# Nanobody substitutions against a DUF7330 protein

The target was a DUF7330 domain-containing protein from Suillineae.

Target sequence: MIILEKQLQDECAEVEEAGKDQTEAANNAMDDAPPPAYSTHVQHTSSSGSTEFQPPSKPTNFLSLVLKDKPIRGCYVIDPRMEIPLNLLPPLNTGETDQERKNLFLRTKDGSIDADIWLVGQEEATPRSGRRTTLSLSSDDGSITAKINTVKVIAPFLLDIYSRDGRVTVLLPRSFHGSLLLTTRQSTKLSDDLMQQSTMLSTVEHTRRYFVGDTGDVSHRLFGNDWNGDELKVVSRDGRIIIRYKDEAELPKFGFFSRIFSS

Starting nanobody, numbered sequentially: QVQLVESGGGLVQAGGTLKLSCAASGSIFYIYSMAWYRQAPGKQRELVASIDEFNDIDYADSVKGRFTISKDNAENTLYLRMNSLKPEDTAVYYCKADIRSSAGLGDYWGQGTQVTVSS

A model of the two together, with the target as the first chain:
């Protein structure tokens, strides 16, 4: 039994500094694997083992937030299966059709974006309706950090990030299986763990293209492009692009220093 | 693919009025700004007017008070209403849009429409 909704709610309600000094509380992040913590017993929040869905951050769909000067910082729980009455849908962006409405659209011109995004799936993979969950984040001058978390088995997603001058950092779930299309005049860095799962497909001018996962799913033919899995598109005209896994371990610097100082 | 098509240019006498249109079509994710530029013979292309997603508008000094930029989001169309036209307004007028699309870099230009103001 996966009791991920309760932990999701707790994480979204609690800022990073959860867990206090250890910060190990980040391990209760909802990866595509079952959470290590038994949501149950949970001694800290109201996570006393109920499987009833009562999130502190209610799921939504087709959320659009457009600001001019202010940063966007938040935790966004997106359920792409949630139906929204037509009169409550956000207005379409310029040039957007009803079919192109994004499941999450975050735009600020001059502010930064720090988005902790939780995609809600189902207990089992499928049904595959062929429609991907679409997420769009953009800022001209601010940095963009996007962290993608998953609850259960999610549908494929397309994450589209645009910045003119800002640094872009994307933290992907380990379940990510699909393409990366990265464009910048500056540097692009994939973490070592992500690079080990990636195949470079092309580098043309300022654009690098990778495929993450089993290359047997990638058509090497120039035609017949029916891949409908995960996709990340990032453009930062003058900013760095950094892509890594959300649960990727950095070097355990504290462990090294701790051992030296302790001995 | 994204396409911008201008229309509404032509020959007009000094003091006259023209209205230019620019229709945007294609796979557009978001339009950040749109603008009119012009290029007179022997001169460099210059900004005439711009409008962004927040309806902030900027005009070149030479057209302030005479030209009005506007957009119609339902029709994906940019307009330039040009009043009190002068011979020095004679130029090819270009539509520019800063658009997020699958192609990546974002700047798109139309082919231009000729405006000729006779004295």
């Amino acid at each position: 039994m996966i009791i991920l909704e309760k932990q999701l709610q707790d994480e979204c309600a609690e800022v990073e500094e959860a867990g206090k000094d250890q910060t190990e509380a980040a391990n209760n992040a909802m990866d595509d694997a079952p959470p290590p913590a038994y949501s149950t017993h949970v001694q800290h929040t109201s996570s006393s083992g109920s499987t009833e869905f009562q999130p502190p951050s209610k799921p939504t769909n087709f959320l659009s937030l457009v600001l001019k000067d202010k940063p966007i910082r938040g935790c966004y729980v997106i359920d792409p299966r949630m139906e929204i009455p037509l009169n409550l849908l956000p207005p379409l962006n310029t040039g957007e059709t009803d079919q192109e409405r994004k499941n999450l659209f975050l735009r600020t011109k001059d502010g930064s974006i720090d988005a902790d995004i939780w995609l809600v799936g189902q207990e089992e993979a499928t049904p595959r309706s062929g429609r991907r969950t679409t997420l769009s984040l953009s800022s001209d001058d601010g940095s963009i950090t996007a962290k993608i978390n998953t609850v259960k088995v999610i549908a494929p997603f397309l994450l589209d990030i645009y910045s003119r001058d800002g640094r872009v950092t994307v933290l992907l779930p380990r379940s990510f299986h699909g393409s990366l299309l990265l464009t910048t005049r500056q540097s692009t860095k994939l973490s070592d763990d992500l690079m080990q799962q990636s195949t470079m497909l092309s580098t043309v001018e300022h654009t690098r293209r990778y495929f993450v996962g089993d290359t047997g799913d990638v058509s090497h033919r120039l035609f017949g492009n029916d891949w409908n899995g995960d996709e990340l598109k990032v453009v930062s005209r003058d900013g760095r692009i950094i892509i890594r896994y959300k649960d990727e371990a950095e070097l355990p610097k504290f462990g090294f220093f701790s051992r030296i100082f302790s001995s | 693919q994204v396409q911008l098509v201008e229309s509404g240019g032509g020959l007009v006498q000094a003091g006259g009025t023209l209205k230019l249109s620019c229709a945007a079509s294609g796979s557009i994710f978001y339009i950040y700004s749109m603008a009119w530029y012009r290029q007179a013979p022997g001169k460099q292309r210059e900004l005439v007017a711009s409008i962004d997603e927040f309806n902030d508008i900027d005009y070149a000094d030479s057209v302030k008070g005479r030209f009005t930029i506007s957009k119609d989001n339902a029709e994906n169309t940019l307009y330039l209403r040009m009043n009190s036209l002068k011979p020095e307004d004679t130029a090819v007028y270009y539509c520019k849009a800063d658009i997020r699309s699958s192609a990546g870099l974002g700047d798109y230009w139309g082919q231009g429409t000729q405006v000729t103001v006779s004295s």

All structures and binding effects described here were computed, not measured.

## CDR2 and CDR3 salt bridges

The first variant combined E53A and R100K. Binder Glu53 in CDR2 had formed a salt bridge with target Arg107, while Arg100 in CDR3 had paired with target Asp160 and rested against Tyr162. Predicted binding was weaker, so the starting sequence remained the working design. No reliable pose emerged. Alanine cannot form a salt bridge and lysine lacks arginine's flat stacking group, so either could have contributed.

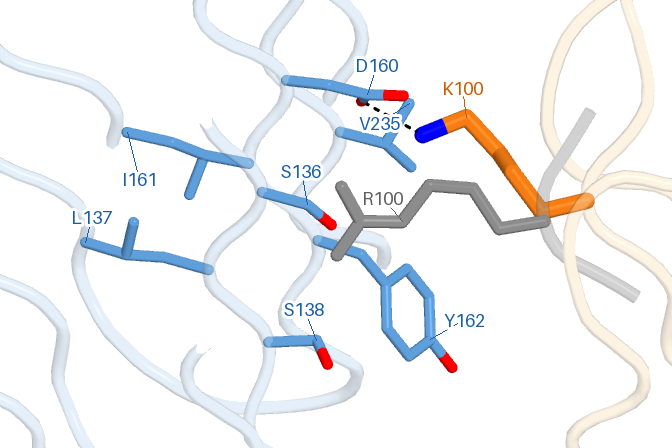
R100K near target Asp160 and Tyr162, with the old side chain gray, the new one orange and target residues blue. In every panel, a dashed line is a polar contact in that particular model; a bond that most other predictions lack is treated as absent in the text.

E53A was next paired with D56N, at a CDR2 aspartate that had bridged to target Lys68. This variant ranked worse. It could not be placed with confidence, plausibly because two basic target residues had lost their countercharges.

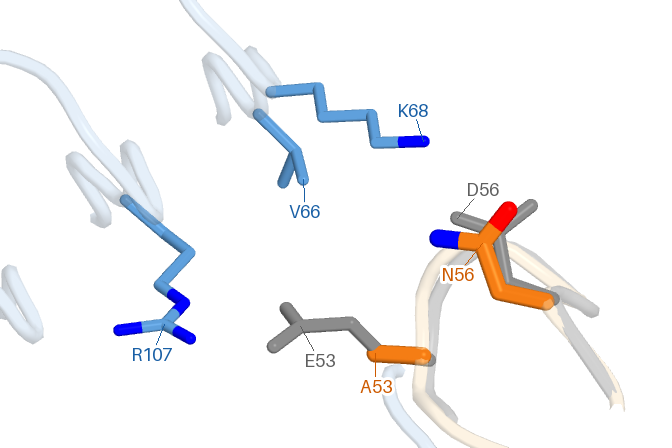
D56N and E53A overlaid on the earlier pose, with target Val66, Lys68 and Arg107.

## CDR1 and the hydrophobic strand surface

F29S replaced a CDR1 phenylalanine that had only grazed target Lys102 and Asp160, and L105I changed a CDR3 leucine with no stable contact. The pair was predicted to improve binding and was carried forward. Binder Ser29 made a backbone hydrogen bond to target Asn93, and binder Ile105 lay against target Tyr162. Framework Asn76 also reached target Thr94, although binder Tyr32 lost contact with Tyr162. A small polar residue may suit this polar target loop better than a loosely held ring, but the new CDR3 packing could equally have mattered.

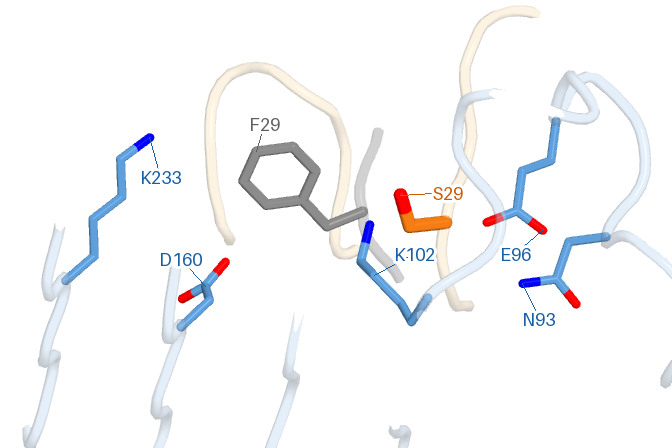
F29S beside target Asn93, Glu96 and Lys102.

Y30L and F54L exchanged two binder rings for leucine. Tyr30 had leaned on target Phe105, and Phe54 had covered target Val66, Leu67, Lys68 and Lys109. The calculation strongly disfavored the variant and gave no dependable pose. Greasiness alone apparently could not replace a broad, flat ring at one or both sites.

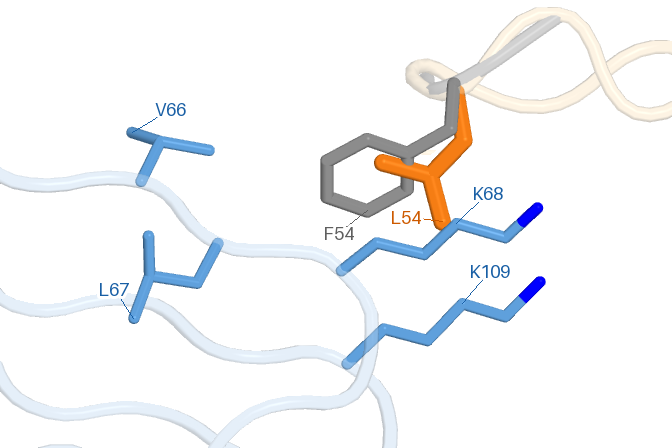
F54L overlaid on the earlier pose, with target Val66, Leu67, Lys68 and Lys109.

G26A altered a CDR1 glycine that had brushed target Thr94 and Gly95, while Y30D removed the ring against target Phe105. Predicted binding was much weaker. The pose was uncertain, but placing a carboxylate against a hydrophobic ring was probably costly, and alanine may also have restricted the loop.

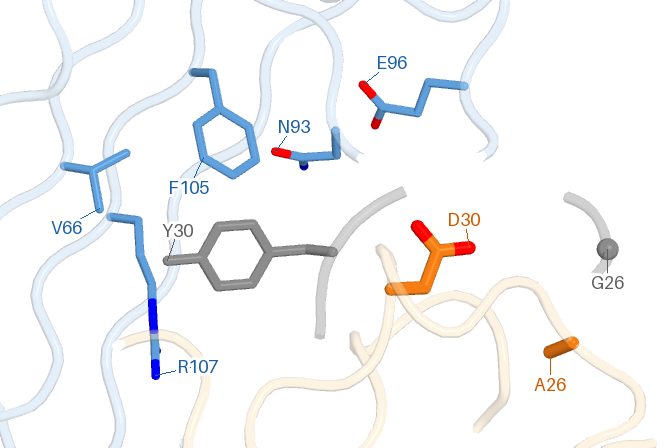
Y30D and G26A with target Asn93, Phe105 and Arg107.

In CDR3, D98I replaced an aspartate with no lasting contact, and I105S shortened the side chain lying on target Tyr162. This variant ranked better and became the working design. Binder Ile98, Ser105 and Tyr32 all touched Tyr162, and binder Arg100 added packing against target Asp160 and a hydrogen bond to its backbone. Trading an unpaired charge for a hydrophobic group beside the ring was a likely benefit, though neither substitution was tested alone.

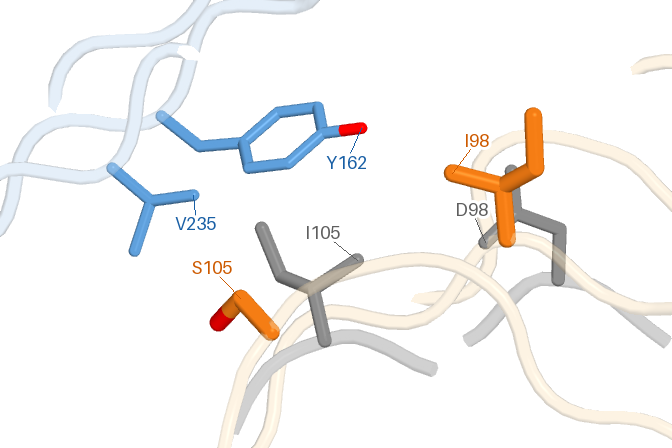
D98I and I105S with target Tyr162 and Val235.

## The target loop around Thr94

I28T and Y30R changed two CDR1 residues: Ile28 had lightly touched target Thr94 and Gly95, and Tyr30 had sat on target Phe105. Together they were predicted to impair binding severely. Thr28 stayed marginal, while Arg30 still met Phe105 and hydrogen-bonded to target Asn93. These contacts did not explain the drop, although arginine may be a poor substitute for an aromatic partner.

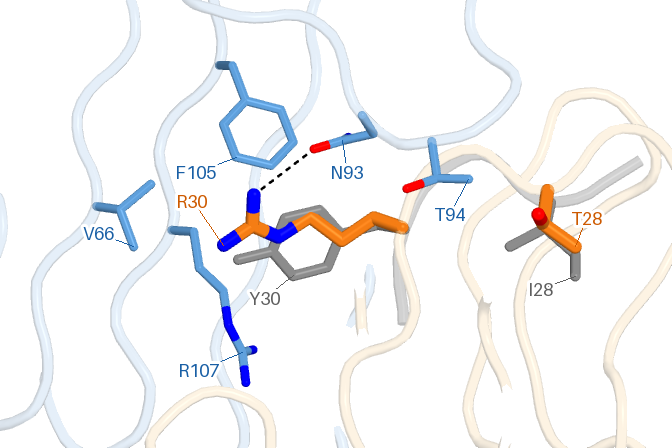
Y30R and I28T with target Asn93, Thr94 and Phe105.

I28L revisited the same light loop contact, together with G106P at a CDR3 glycine that had skimmed target Tyr162. The pair was predicted to be harmful. Leu28 settled against target Thr94 and Gly95, but Pro106 made no stable contact. Framework Asn73 lost its backbone hydrogen bond to Thr94, and binder Ile98 left Tyr162. Proline may have distorted CDR3, or leucine may have shifted the binder.

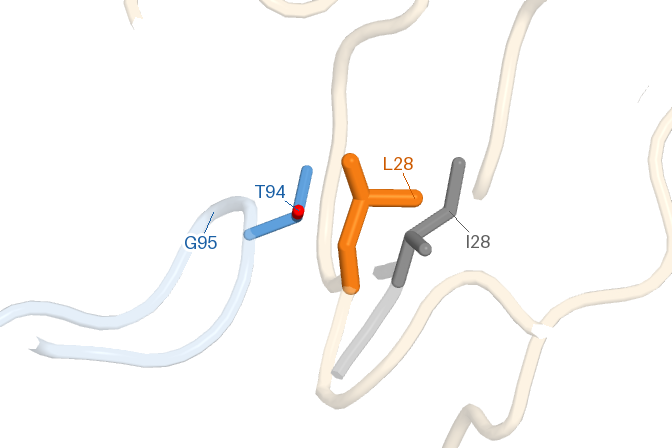
I28L beside target Thr94 and Gly95.

## CDR2 acids and the flanking loops

D56L removed the binder's salt bridge to target Lys68, and D107S changed a CDR3 aspartate with no consistent partner. The variant ranked far worse and had no convincing pose. Loss of the charge pair was the simplest explanation, consistent with the earlier variant containing D56N.

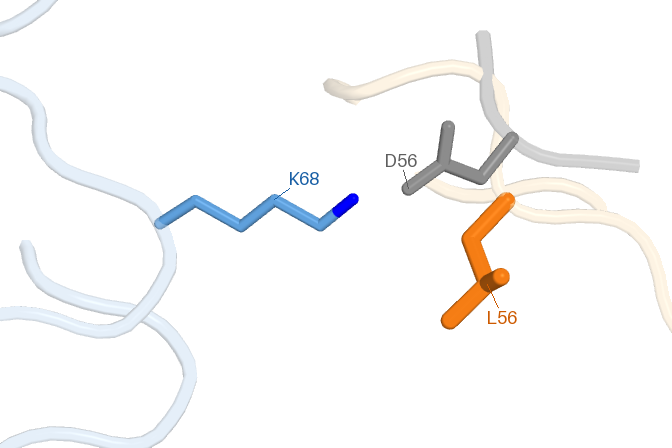
D56L beside target Lys68.

S29L enlarged a binder serine that by then only grazed target Asn93, Glu96 and Lys102, while D52E lengthened a CDR2 acid paired with target Lys109. Predicted binding was far weaker, with no trustworthy pose. Leucine may have been unwelcome among polar neighbors, or the extra methylene may have misplaced the carboxylate.

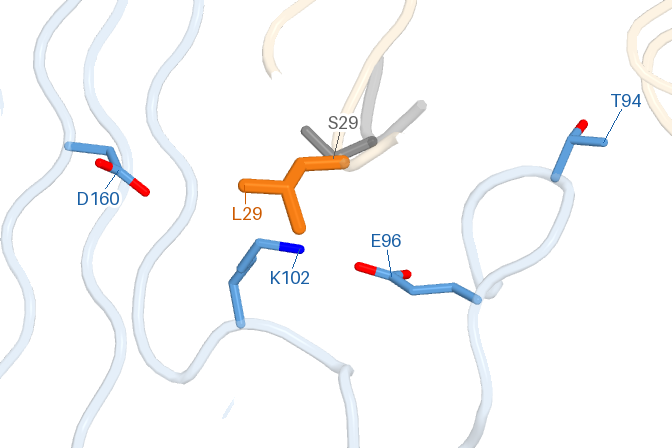
S29L with target Thr94, Glu96 and Lys102.

I28H replaced the binder isoleucine skirting target Thr94 and Gly95, and S105L restored leucine where serine had touched target Tyr162. The combination was strongly disfavored by the calculation. His28 hydrogen-bonded to target Glu100, Leu105 kept the Tyr162 contact, and binder Ile31 reached Thr94. However, binder Asn73 and Arg100 lost backbone hydrogen bonds with target Thr94 and Asp160, respectively, and binder Ile98 came off Tyr162. The new contacts seemingly came at the expense of better ones.

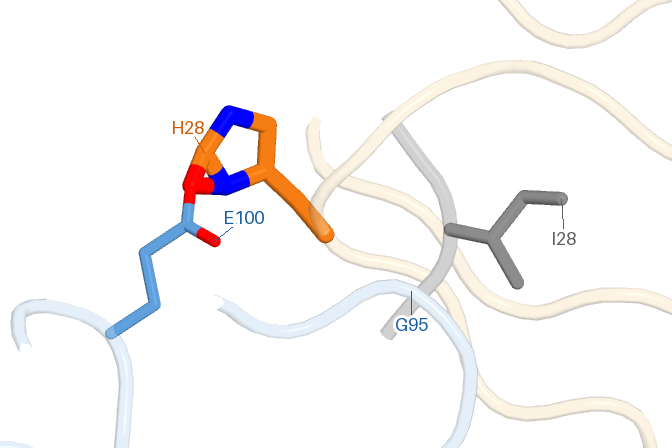
I28H with target Gly95 and Glu100, the old binder overlaid on the new pose.

E53L replaced the binder acid bridging to target Arg107, and S105R replaced the serine against target Tyr162. These were predicted to be very harmful, and the binding mode was unresolved. A lost salt bridge, a bulky cation beside the ring, or both could have been responsible.

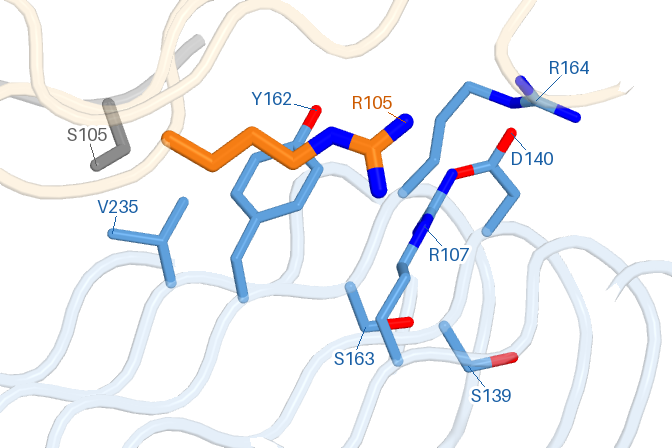
S105R overlaid on the earlier pose, with target Asp140, Tyr162 and Arg164.

## The surface around Arg107 and Tyr162

Y32F and R100S came next. Binder Tyr32 had contacted target Arg107, Ser138 and Tyr162, with a hydrogen bond to Ser138. Binder Arg100 had bridged to target Asp160, lain on Tyr162, and hydrogen-bonded to Ser136 and the backbones of Leu137 and Asp160. Predicted binding was stronger, and both substitutions entered the working design. Phe32 kept the packing without the hydrogen bond, while Ser100 only brushed Ser136. The contacts did not account for the gain, though burying the old polar groups may have cost more than their bonds returned.

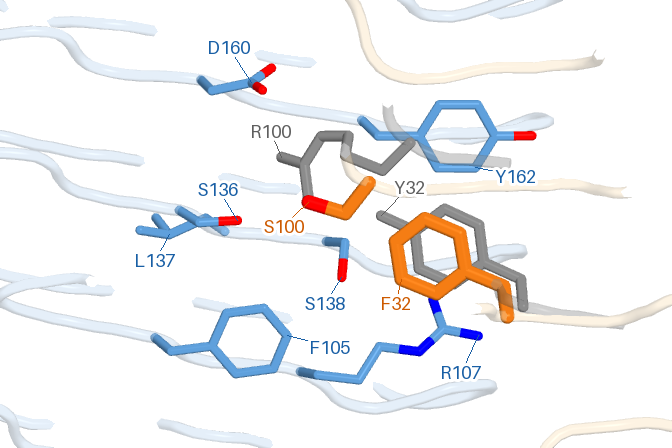
R100S and Y32F with target Arg107, Ser136, Ser138, Asp160 and Tyr162.

E53D shortened the acid paired with target Arg107, and S102G changed a CDR3 serine with a backbone hydrogen bond to target Lys233. The variant ranked about the same and was not adopted. Both interactions survived, suggesting that charge mattered more than length at position 53. Elsewhere, changes may have cancelled out: binder Phe54 reached Arg107 and binder Asp56 bridged to target Lys109, but binder Asp52 lost its packing on Lys109 and approached the like-charged target Asp140. Framework Ala74 also lost a backbone hydrogen bond to target Thr94.

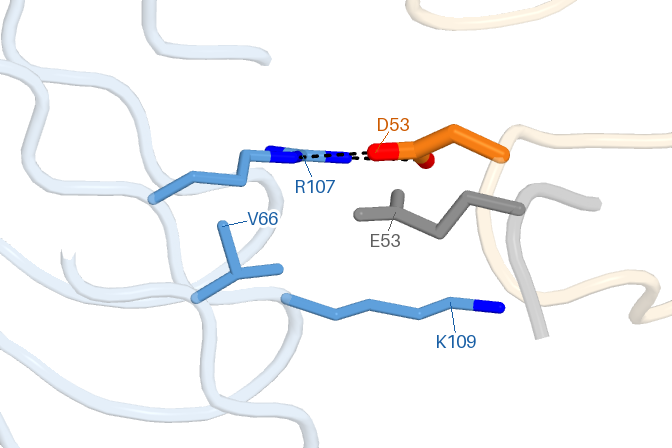
E53D with target Val66, Arg107 and Lys109.

Y30L and F32L replaced CDR1 rings, the former against target Phe105 and the latter against target Arg107, Ser138 and Tyr162. The variant ranked much worse. Leu30 still touched Phe105, and Leu32 kept Arg107 and Tyr162 but lost Ser138. The leucines probably covered this surface less fully than the rings had.

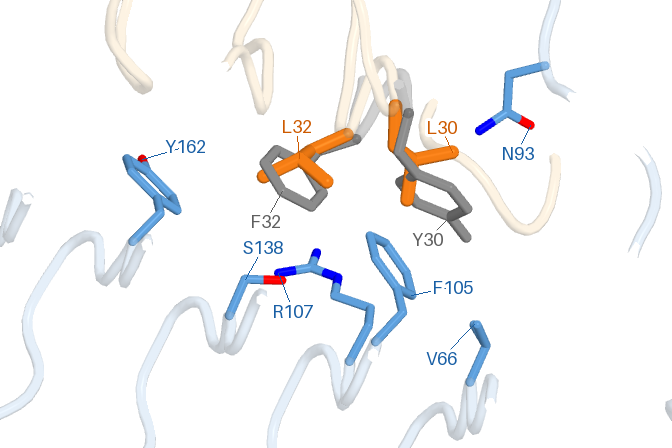
F32L and Y30L with target Phe105, Arg107, Ser138 and Tyr162.

## The whole interface

The best design carried F29S, Y32F, D98I, R100S and L105S. It ranked far better than the start, and its interface was predicted with confidence.

Final sequence: QVQLVESGGGLVQAGGTLKLSCAASGSISYIFSMAWYRQAPGKQRELVASIDEFNDIDYADSVKGRFTISKDNAENTLYLRMNSLKPEDTAVYYCKAIISSSAGSGDYWGQGTQVTVSS

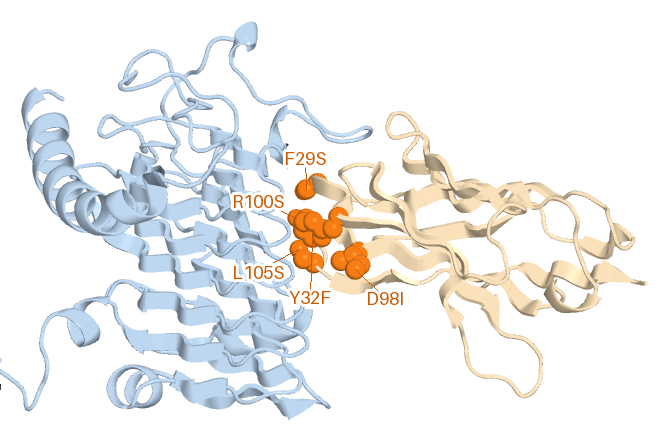
The final complex, with the target pale blue, the binder pale orange and side chains that differ from the start as orange spheres.

The predictions favored aromatic rings and acids on the binder, though substitutions always came in pairs, so each positional preference is an inference. The rings were Tyr30 against target Phe105, Phe32 against target Arg107, Ser138 and Tyr162, and Phe54 against target Val66, Lys68 and Lys109. The acids at binder positions 52, 53 and 56 met target Lys109, Arg107 and Lys68, respectively, with either glutamate or aspartate tolerated at 53.

Around target Tyr162, the calculation favored hydrophobic Ile98 with small serines at binder positions 100 and 105. Hydrogen bonds completed the modelled interface, from binder Ser29 to target Asn93 and Glu96, from framework Asn73, Ala74 and Asn76 to target Thr94, and from binder Ser102 to target Lys233.

The predictions disfavored variants that neutralized the acids at 53 or 56, made any of the three rings nonaromatic, or combined a longer acid at 52 with leucine at 29. They also disfavored those that gained contacts at position 28 while loosening the binder's existing hold on target Thr94 and Tyr162.